# Mutations in a nanobody modelled against Mini-ribonuclease 3

Target, Mini-ribonuclease 3 from Ruminococcus: MEPLTQAQARQYSPMALAFLGDSVYEVMVREYLLRQANQPAAKLHDQKVQLVCAAFQAAAAERLLPHLTEDEAGVYKRGRNANNTVPRHTSAQDYHRATGLESLFGYLHLTGAGERLEELFEIVMHTGETPAEE

Starting nanobody (VHH): QVQLVESGGGLVQAEGSLRLSCLVSGDVFSRALLGWYRQAPGKQREFVARIYDDDVTEYADSVRGRFTISKDNSKKTLYLQMGSLQPEDTAVYYCRLLDKEAYWGQGTQVTVSS

Predicted complex (target, then binder):
Amino acid sequence: MEPLTQAQARQYSPMALAFLGDSVYEVMVREYLLRQANQPAAKLHDQKVQLVCAAFQAAAAERLLPHLTEDEAGVYKRGRNANNTVPRHTSAQDYHRATGLESLFGYLHLTGAGERLEELFEIVMHTGETPAEE
Amino acid sequence: QVQLVESGGGLVQAEGSLRLSCLVSGDVFSRALLGWYRQAPGKQREFVARIYDDDVTEYADSVRGRFTISKDNSKKTLYLQMGSLQPEDTAVYYCRLLDKEAYWGQGTQVTVSS
Repeated sequence: MEPLTQAQARQYSPMALAFLGDSVYEVMVREYLLRQANQPAAKLHDQKVQLVCAAFQAAAAERLLPHLTEDEAGVYKRGRNANNTVPRHTSAQDYHRATGLESLFGYLHLTGAGERLEELFEIVMHTGETPAEE
Repeated sequence: QVQLVESGGGLVQAEGSLRLSCLVSGDVFSRALLGWYRQAPGKQREFVARIYDDDVTEYADSVRGRFTISKDNSKKTLYLQMGSLQPEDTAVYYCRLLDKEAYWGQGTQVTVSS
């Protein structure tokens, strides 16, 4: 599909961007895990759950923030500040930061920034609380 | 402005060793994500190794155990020590610095003969 301009992508609500970004992020996590080693599906699933949870995404967002352009930081912050319902047993702060991350990934996907997504994902996969990737 | 200059490439026989260096200008070296990538003729550029600001390293499976990435913050230099080289390692090797943008060097040719 033809990429949207930044202006067009920013017309979507932060929650709509996060809706898309949730899947974009999860596809990237799944491919990352698959490429690391030939593992049974049960182990891939266990590792994936750890990398897509709100706590992990929130930590990754904190590491990403200094590396974001002004445009990207704006998208992240609008998603982080979006009014949403926090799931039971999830830190509100973690959930909001995770939503910001997913909004950013959705935005970058819509604008055709695949290489930028891969660059940011490298930083995402290095948080202090992550499982060993290799 | 950030500039990256690779050196240390050349022709080496199989099972040989080579050390690549990448000199970086600019103040972002110590905080950035640094890495090596390579591109063989007719192939897409592929990841080789990366080193984070906290010195955690990661390697592609094809080079793990044979290559070692390191850096010297005082010299603003990134290194790749390549051992047990095979013809399949033949490629142009690029250093990369990732901060707010990705910066790439011009590449250095590594050729491994049998």

The modelled site was mostly helical. Target E122 met binder L33, Y37, R50, Y52 and R96; CDR2 covered target H126; and CDR3 reached target P66, H67, L68, E119 and I123. All structures and effects described here were predicted, and none was measured.

Numbering is sequential along each chain rather than by an antibody scheme, and residues are the binder's unless marked as the target's. Each variant was made from and compared with the template, the best design up to that point.

## 1. R96->N/K100->R

In CDR3, R96 formed a salt bridge with target E122, and K100 hydrogen-bonded to the backbone of target P66 and L68. With both mutations, the binder's predicted hold loosened. The variant could not be placed reliably. Neutral asparagine cannot form a salt bridge, a plausible cause, although the mutations were not separated.

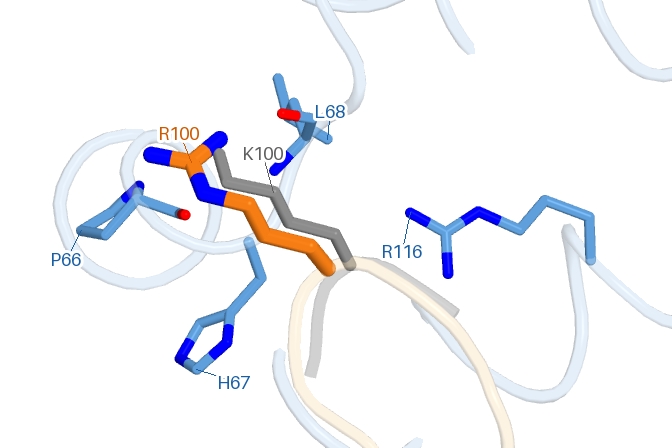
K100->R (old side chain gray, new orange) overlaid on the earlier pose, with target P66, H67, L68 and R116 in blue. The close-ups each come from a single predicted structure, whose polar contacts are dashed; the description keeps to bonds found in a majority of the models.

## 2. D55->G

D55, in CDR2, had no consistent target contact. The variant's predicted engagement intensified, and it became the template. G55 only grazed target P131, so removing a charge near an acidic surface, or freeing the loop backbone, may have mattered more than contact.

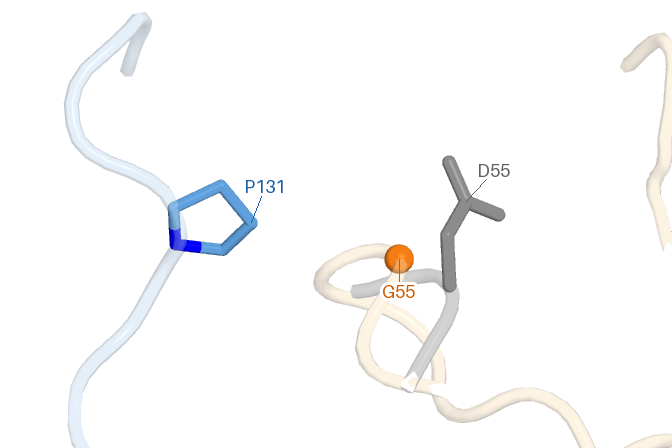
D55->G beside target P131.

## 3. G55->D/R96->S

G55 grazed target P131, and R96 paired with target E122. On the target, this combination was a probable severe impairment. No dependable pose emerged. The variant was simply the starting design with S96, which implicated the loss of arginine and, presumably, its salt bridge.

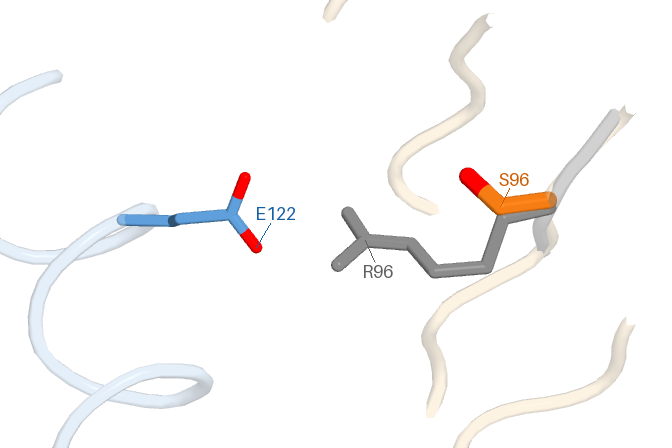
R96->S overlaid on the earlier pose, with target E122.

## 4. L33->N/G55->V

L33, in CDR1, rested against target E122, while G55 brushed target P131. The predicted binding verdict was much worse, and the binder's position became uncertain. A polar group at 33 could have spoiled packing, or valine could have strained CDR2.

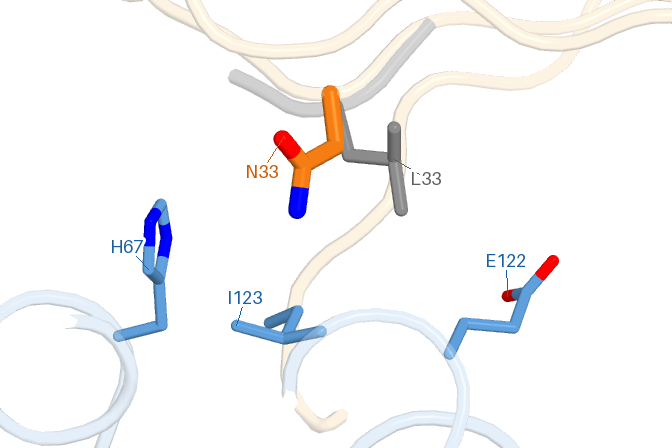
L33->N overlaid on the earlier pose, with target H67, E122 and I123.

## 5. D99->I

D99, in CDR3, hydrogen-bonded to target H67. The predicted effect of D99->I on binding was strongly detrimental. No reliable arrangement was found. Isoleucine gave up the hydrogen bond, and its branched shape perhaps offered no useful contact in exchange.

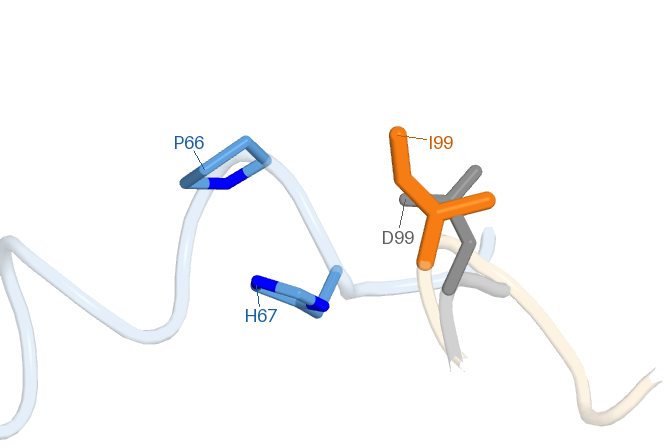
D99->I near target P66 and H67.

## 6. Y52->F/D99->F

Y52, in CDR2, lay against target H126 and hydrogen-bonded to the backbone of target E122; D99 bonded to target H67. With both mutations, the predicted hold tightened, and the variant became the template.

F52 retained the contact with target H126, and F99 settled against target P66 and H67. K100 exchanged its bonds to the target P66 and L68 backbone for one from its own backbone to target R116. A flat ring at 99 may have suited the target's proline and histidine rings better than isoleucine did, but neither mutation was tested alone.

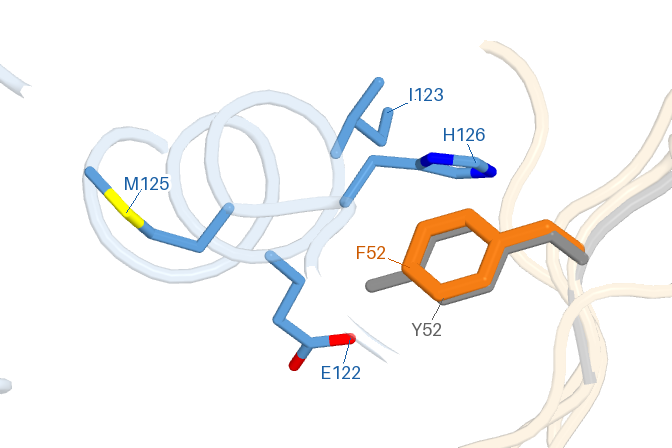
Y52->F with target E122, I123, M125 and H126.

## 7. L98->T

L98, in CDR3, packed against target E119 and I123. The variant's predicted engagement faded sharply, leaving no trustworthy pose. Threonine is shorter and more polar, and probably could not cover this stretch of helix.

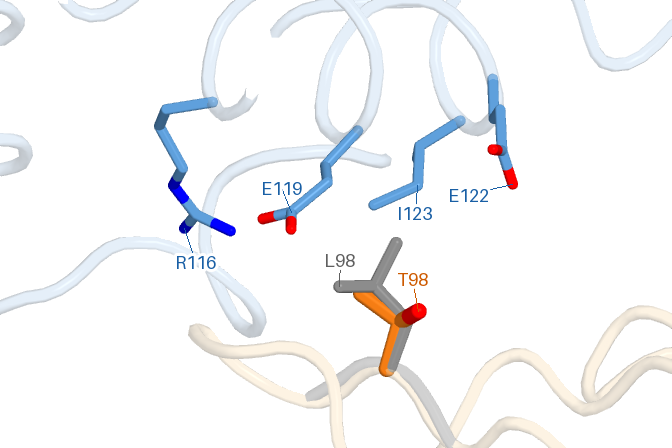
L98->T overlaid on the earlier pose, with target R116, E119, E122 and I123.

## 8. D54->N

D54, in CDR2, hydrogen-bonded to target H126. On the target, D54->N was a probable major impairment. N54 merely brushed target R63, V56 lost its contact with target H126, and E58 instead bonded to and lay against that histidine. Asparagine is about the size of aspartate, so the carboxylate itself seemed to keep the loop in position.

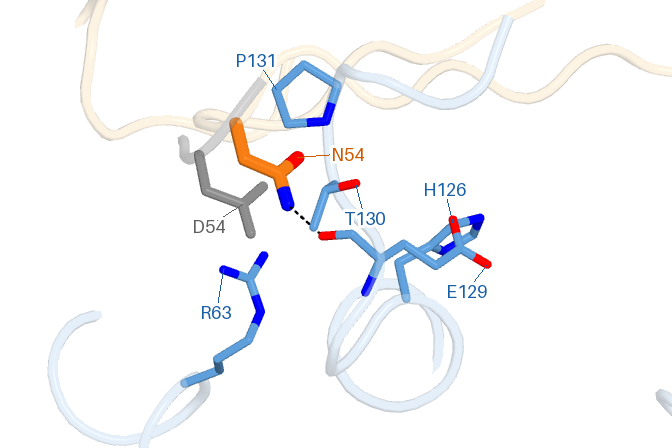
D54->N with target R63, H126, E129, T130 and P131.

## 9. F52->N

F52 rested on target H126. The predicted binding verdict for F52->N was much worse. The complex was poorly defined, probably because a small amide could not replace the broad ring surface against histidine.

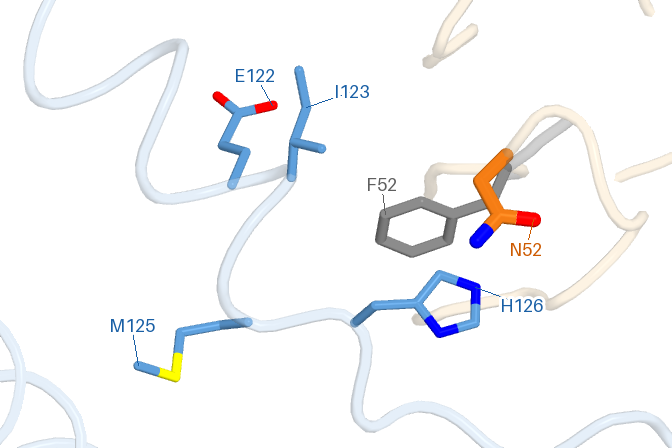
F52->N overlaid on the earlier pose, with target E122, I123, M125 and H126.

## 10. V56->G/E101->R

V56, in CDR2, contacted target H126 and G128; E101, in CDR3, grazed target R116. The predicted effect on binding was favorable, and both mutations entered the template.

G56 and R101 made only glancing contacts, with target H126 and R116 respectively. D54 gained packing against target H126, while framework Y37 lost its hydrogen bond to target E122. Glycine may have let CDR2 settle, or arginine may have complemented the target's overall negative charge; the contacts did not decide between these.

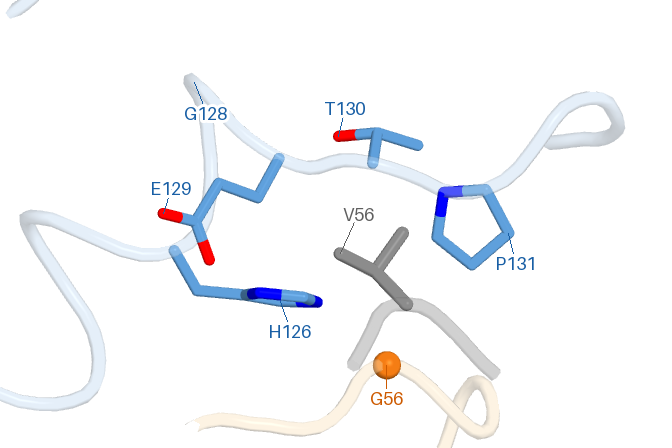
V56->G with target H126, G128, E129, T130 and P131.

## 11. G56->A/T57->V

G56 skimmed target H126, and T57, also in CDR2, had no lasting contact. With both mutations, the predicted hold loosened. A56 met target G128, and V57 met target P131 and formed a main-chain hydrogen bond with target E129. However, D54 no longer packed against target H126, suggesting that the added contacts came at the expense of a more useful one.

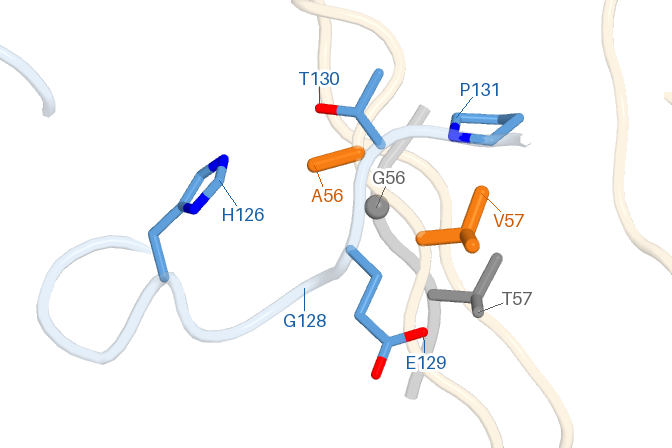
G56->A/T57->V with target H126, G128, E129, T130 and P131.

## 12. A102->V

A102, in CDR3, lightly touched target E119. The variant's predicted engagement faded. V102 pressed against target E119, and L98 gained packing on target I123, so the contacts did not explain the decline.

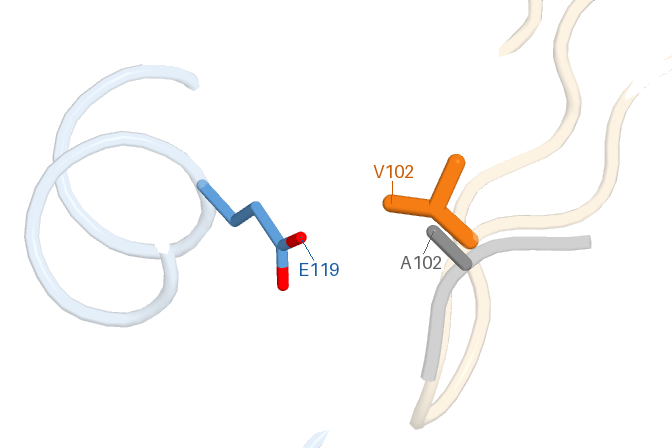
A102->V beside target E119.

## 13. F52->Y/E58->Q

F52 lay on target H126, which E58, in CDR2, just reached. On the target, the pair was a probable wash, and the template was retained. Y52 packed against target E122 and H126 and bonded to the former's backbone; Q58 contacted and hydrogen-bonded to target E129. The new bonds may only have repaid the cost of removing water from these polar groups.

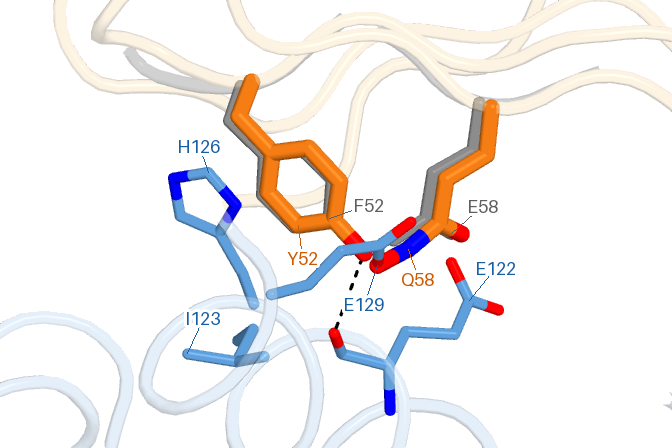
F52->Y/E58->Q with target E122, I123, H126 and E129.

## 14. K100->R

In this template, K100 lay against target H67 and shared a main-chain hydrogen bond with it. The predicted binding verdict for K100->R was worse. R100 kept both interactions and also bonded to the target P66 backbone and, through its own backbone, to target R116. These contacts gave no reason for the loss, but the result suggested that K100->R could also have contributed in variant 1.

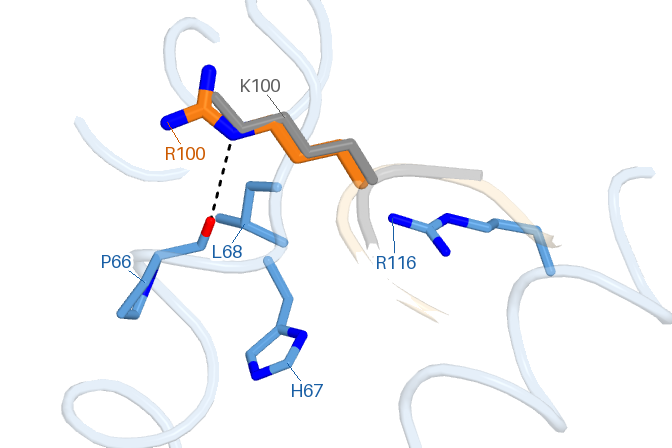
K100->R with target P66, H67, L68 and R116.

## 15. F52->L/A102->P

F52 covered target H126, and A102 grazed target E119. The predicted effect on binding was strongly detrimental, with no convincing placement of the binder. Leucine lacks a flat aromatic face and proline restricts the backbone, so either might have been responsible.

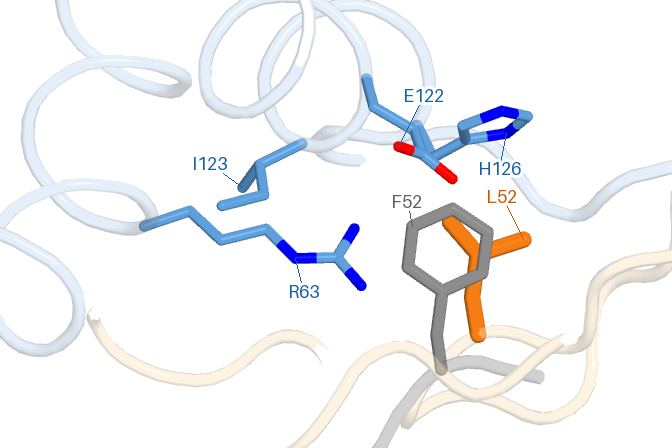
F52->L with target R63, E122, I123 and H126.

## 16. F52->D/L98->I

F52 contacted target H126, and L98 contacted target E119. With both mutations, the predicted hold loosened greatly, and the pose was unresolved. Aspartate removed the ring and added negative charge near target E122, while isoleucine branches nearer the backbone than leucine. Either could have disrupted the fit.

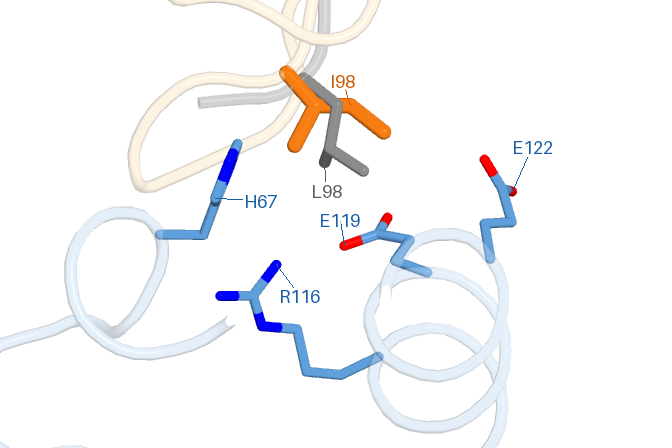
L98->I overlaid on the earlier pose, with target H67, R116, E119 and E122.

## 17. L33->V

L33 rested against target E122. The variant's predicted engagement intensified, and it became the template. V33 packed against target I123 instead, and Y37 recovered its hydrogen bond to target E122. The smaller side chain probably found a better nonpolar partner while leaving room around the glutamate.

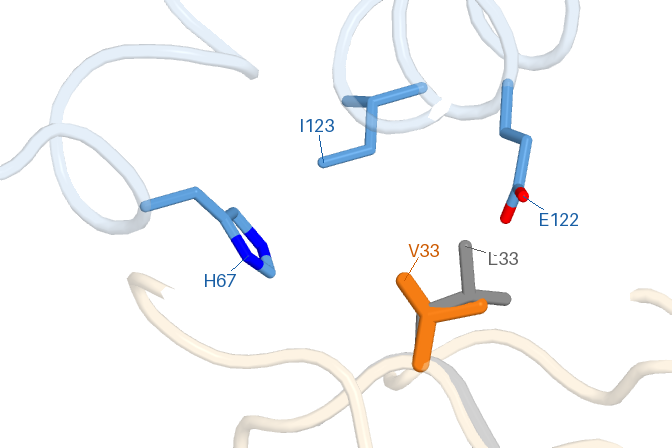
L33->V with target H67, E122 and I123.

## The best design and what the target favored

Variant 17 was the best overall, carrying L33->V/Y52->F/D55->G/V56->G/D99->F/E101->R. Its interface was modelled with confidence, and its predicted binding was far better than at the start.

Final nanobody: QVQLVESGGGLVQAEGSLRLSCLVSGDVFSRAVLGWYRQAPGKQREFVARIFDDGGTEYADSVRGRFTISKDNSKKTLYLQMGSLQPEDTAVYYCRLLFKRAYWGQGTQVTVSS

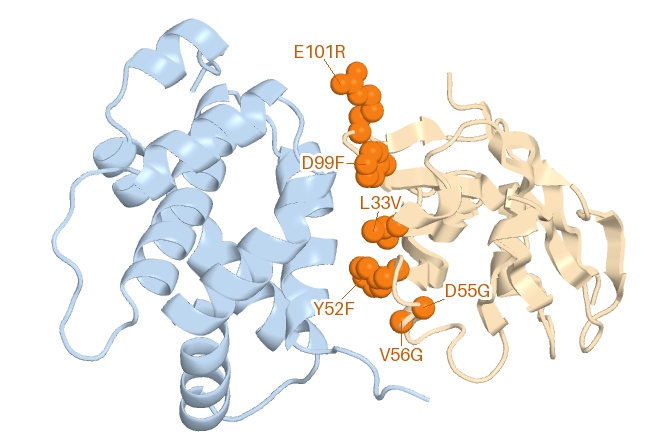
The final complex, with the target pale blue, the binder pale orange and side chains that differ from the start as orange spheres.

The predictions favored surrounding target E122 with two arginines, R50 and R96, and a hydrogen bond from Y37, although R50 and Y37 were never varied. At target H126 they favored an aromatic ring at 52 and aspartate at 54. Valine at 33 suited target I123, leucine at 98 suited target E119, and lysine at 100 was preferred to arginine beside target H67.

Glycine was favored at 55. G56, F99 and R101 each arrived with a second mutation and were not among the main final contacts, so their individual value remained uncertain.

The predictions argued against losing R96, neutralizing D54, placing nonaromatic residues at 52, threonine at 98 or isoleucine at 99, and enlarging A102. Extra contacts around the edge brought no predicted gain in variants 11 to 14; the favored designs kept the core around target E122 and H126 closely fitted.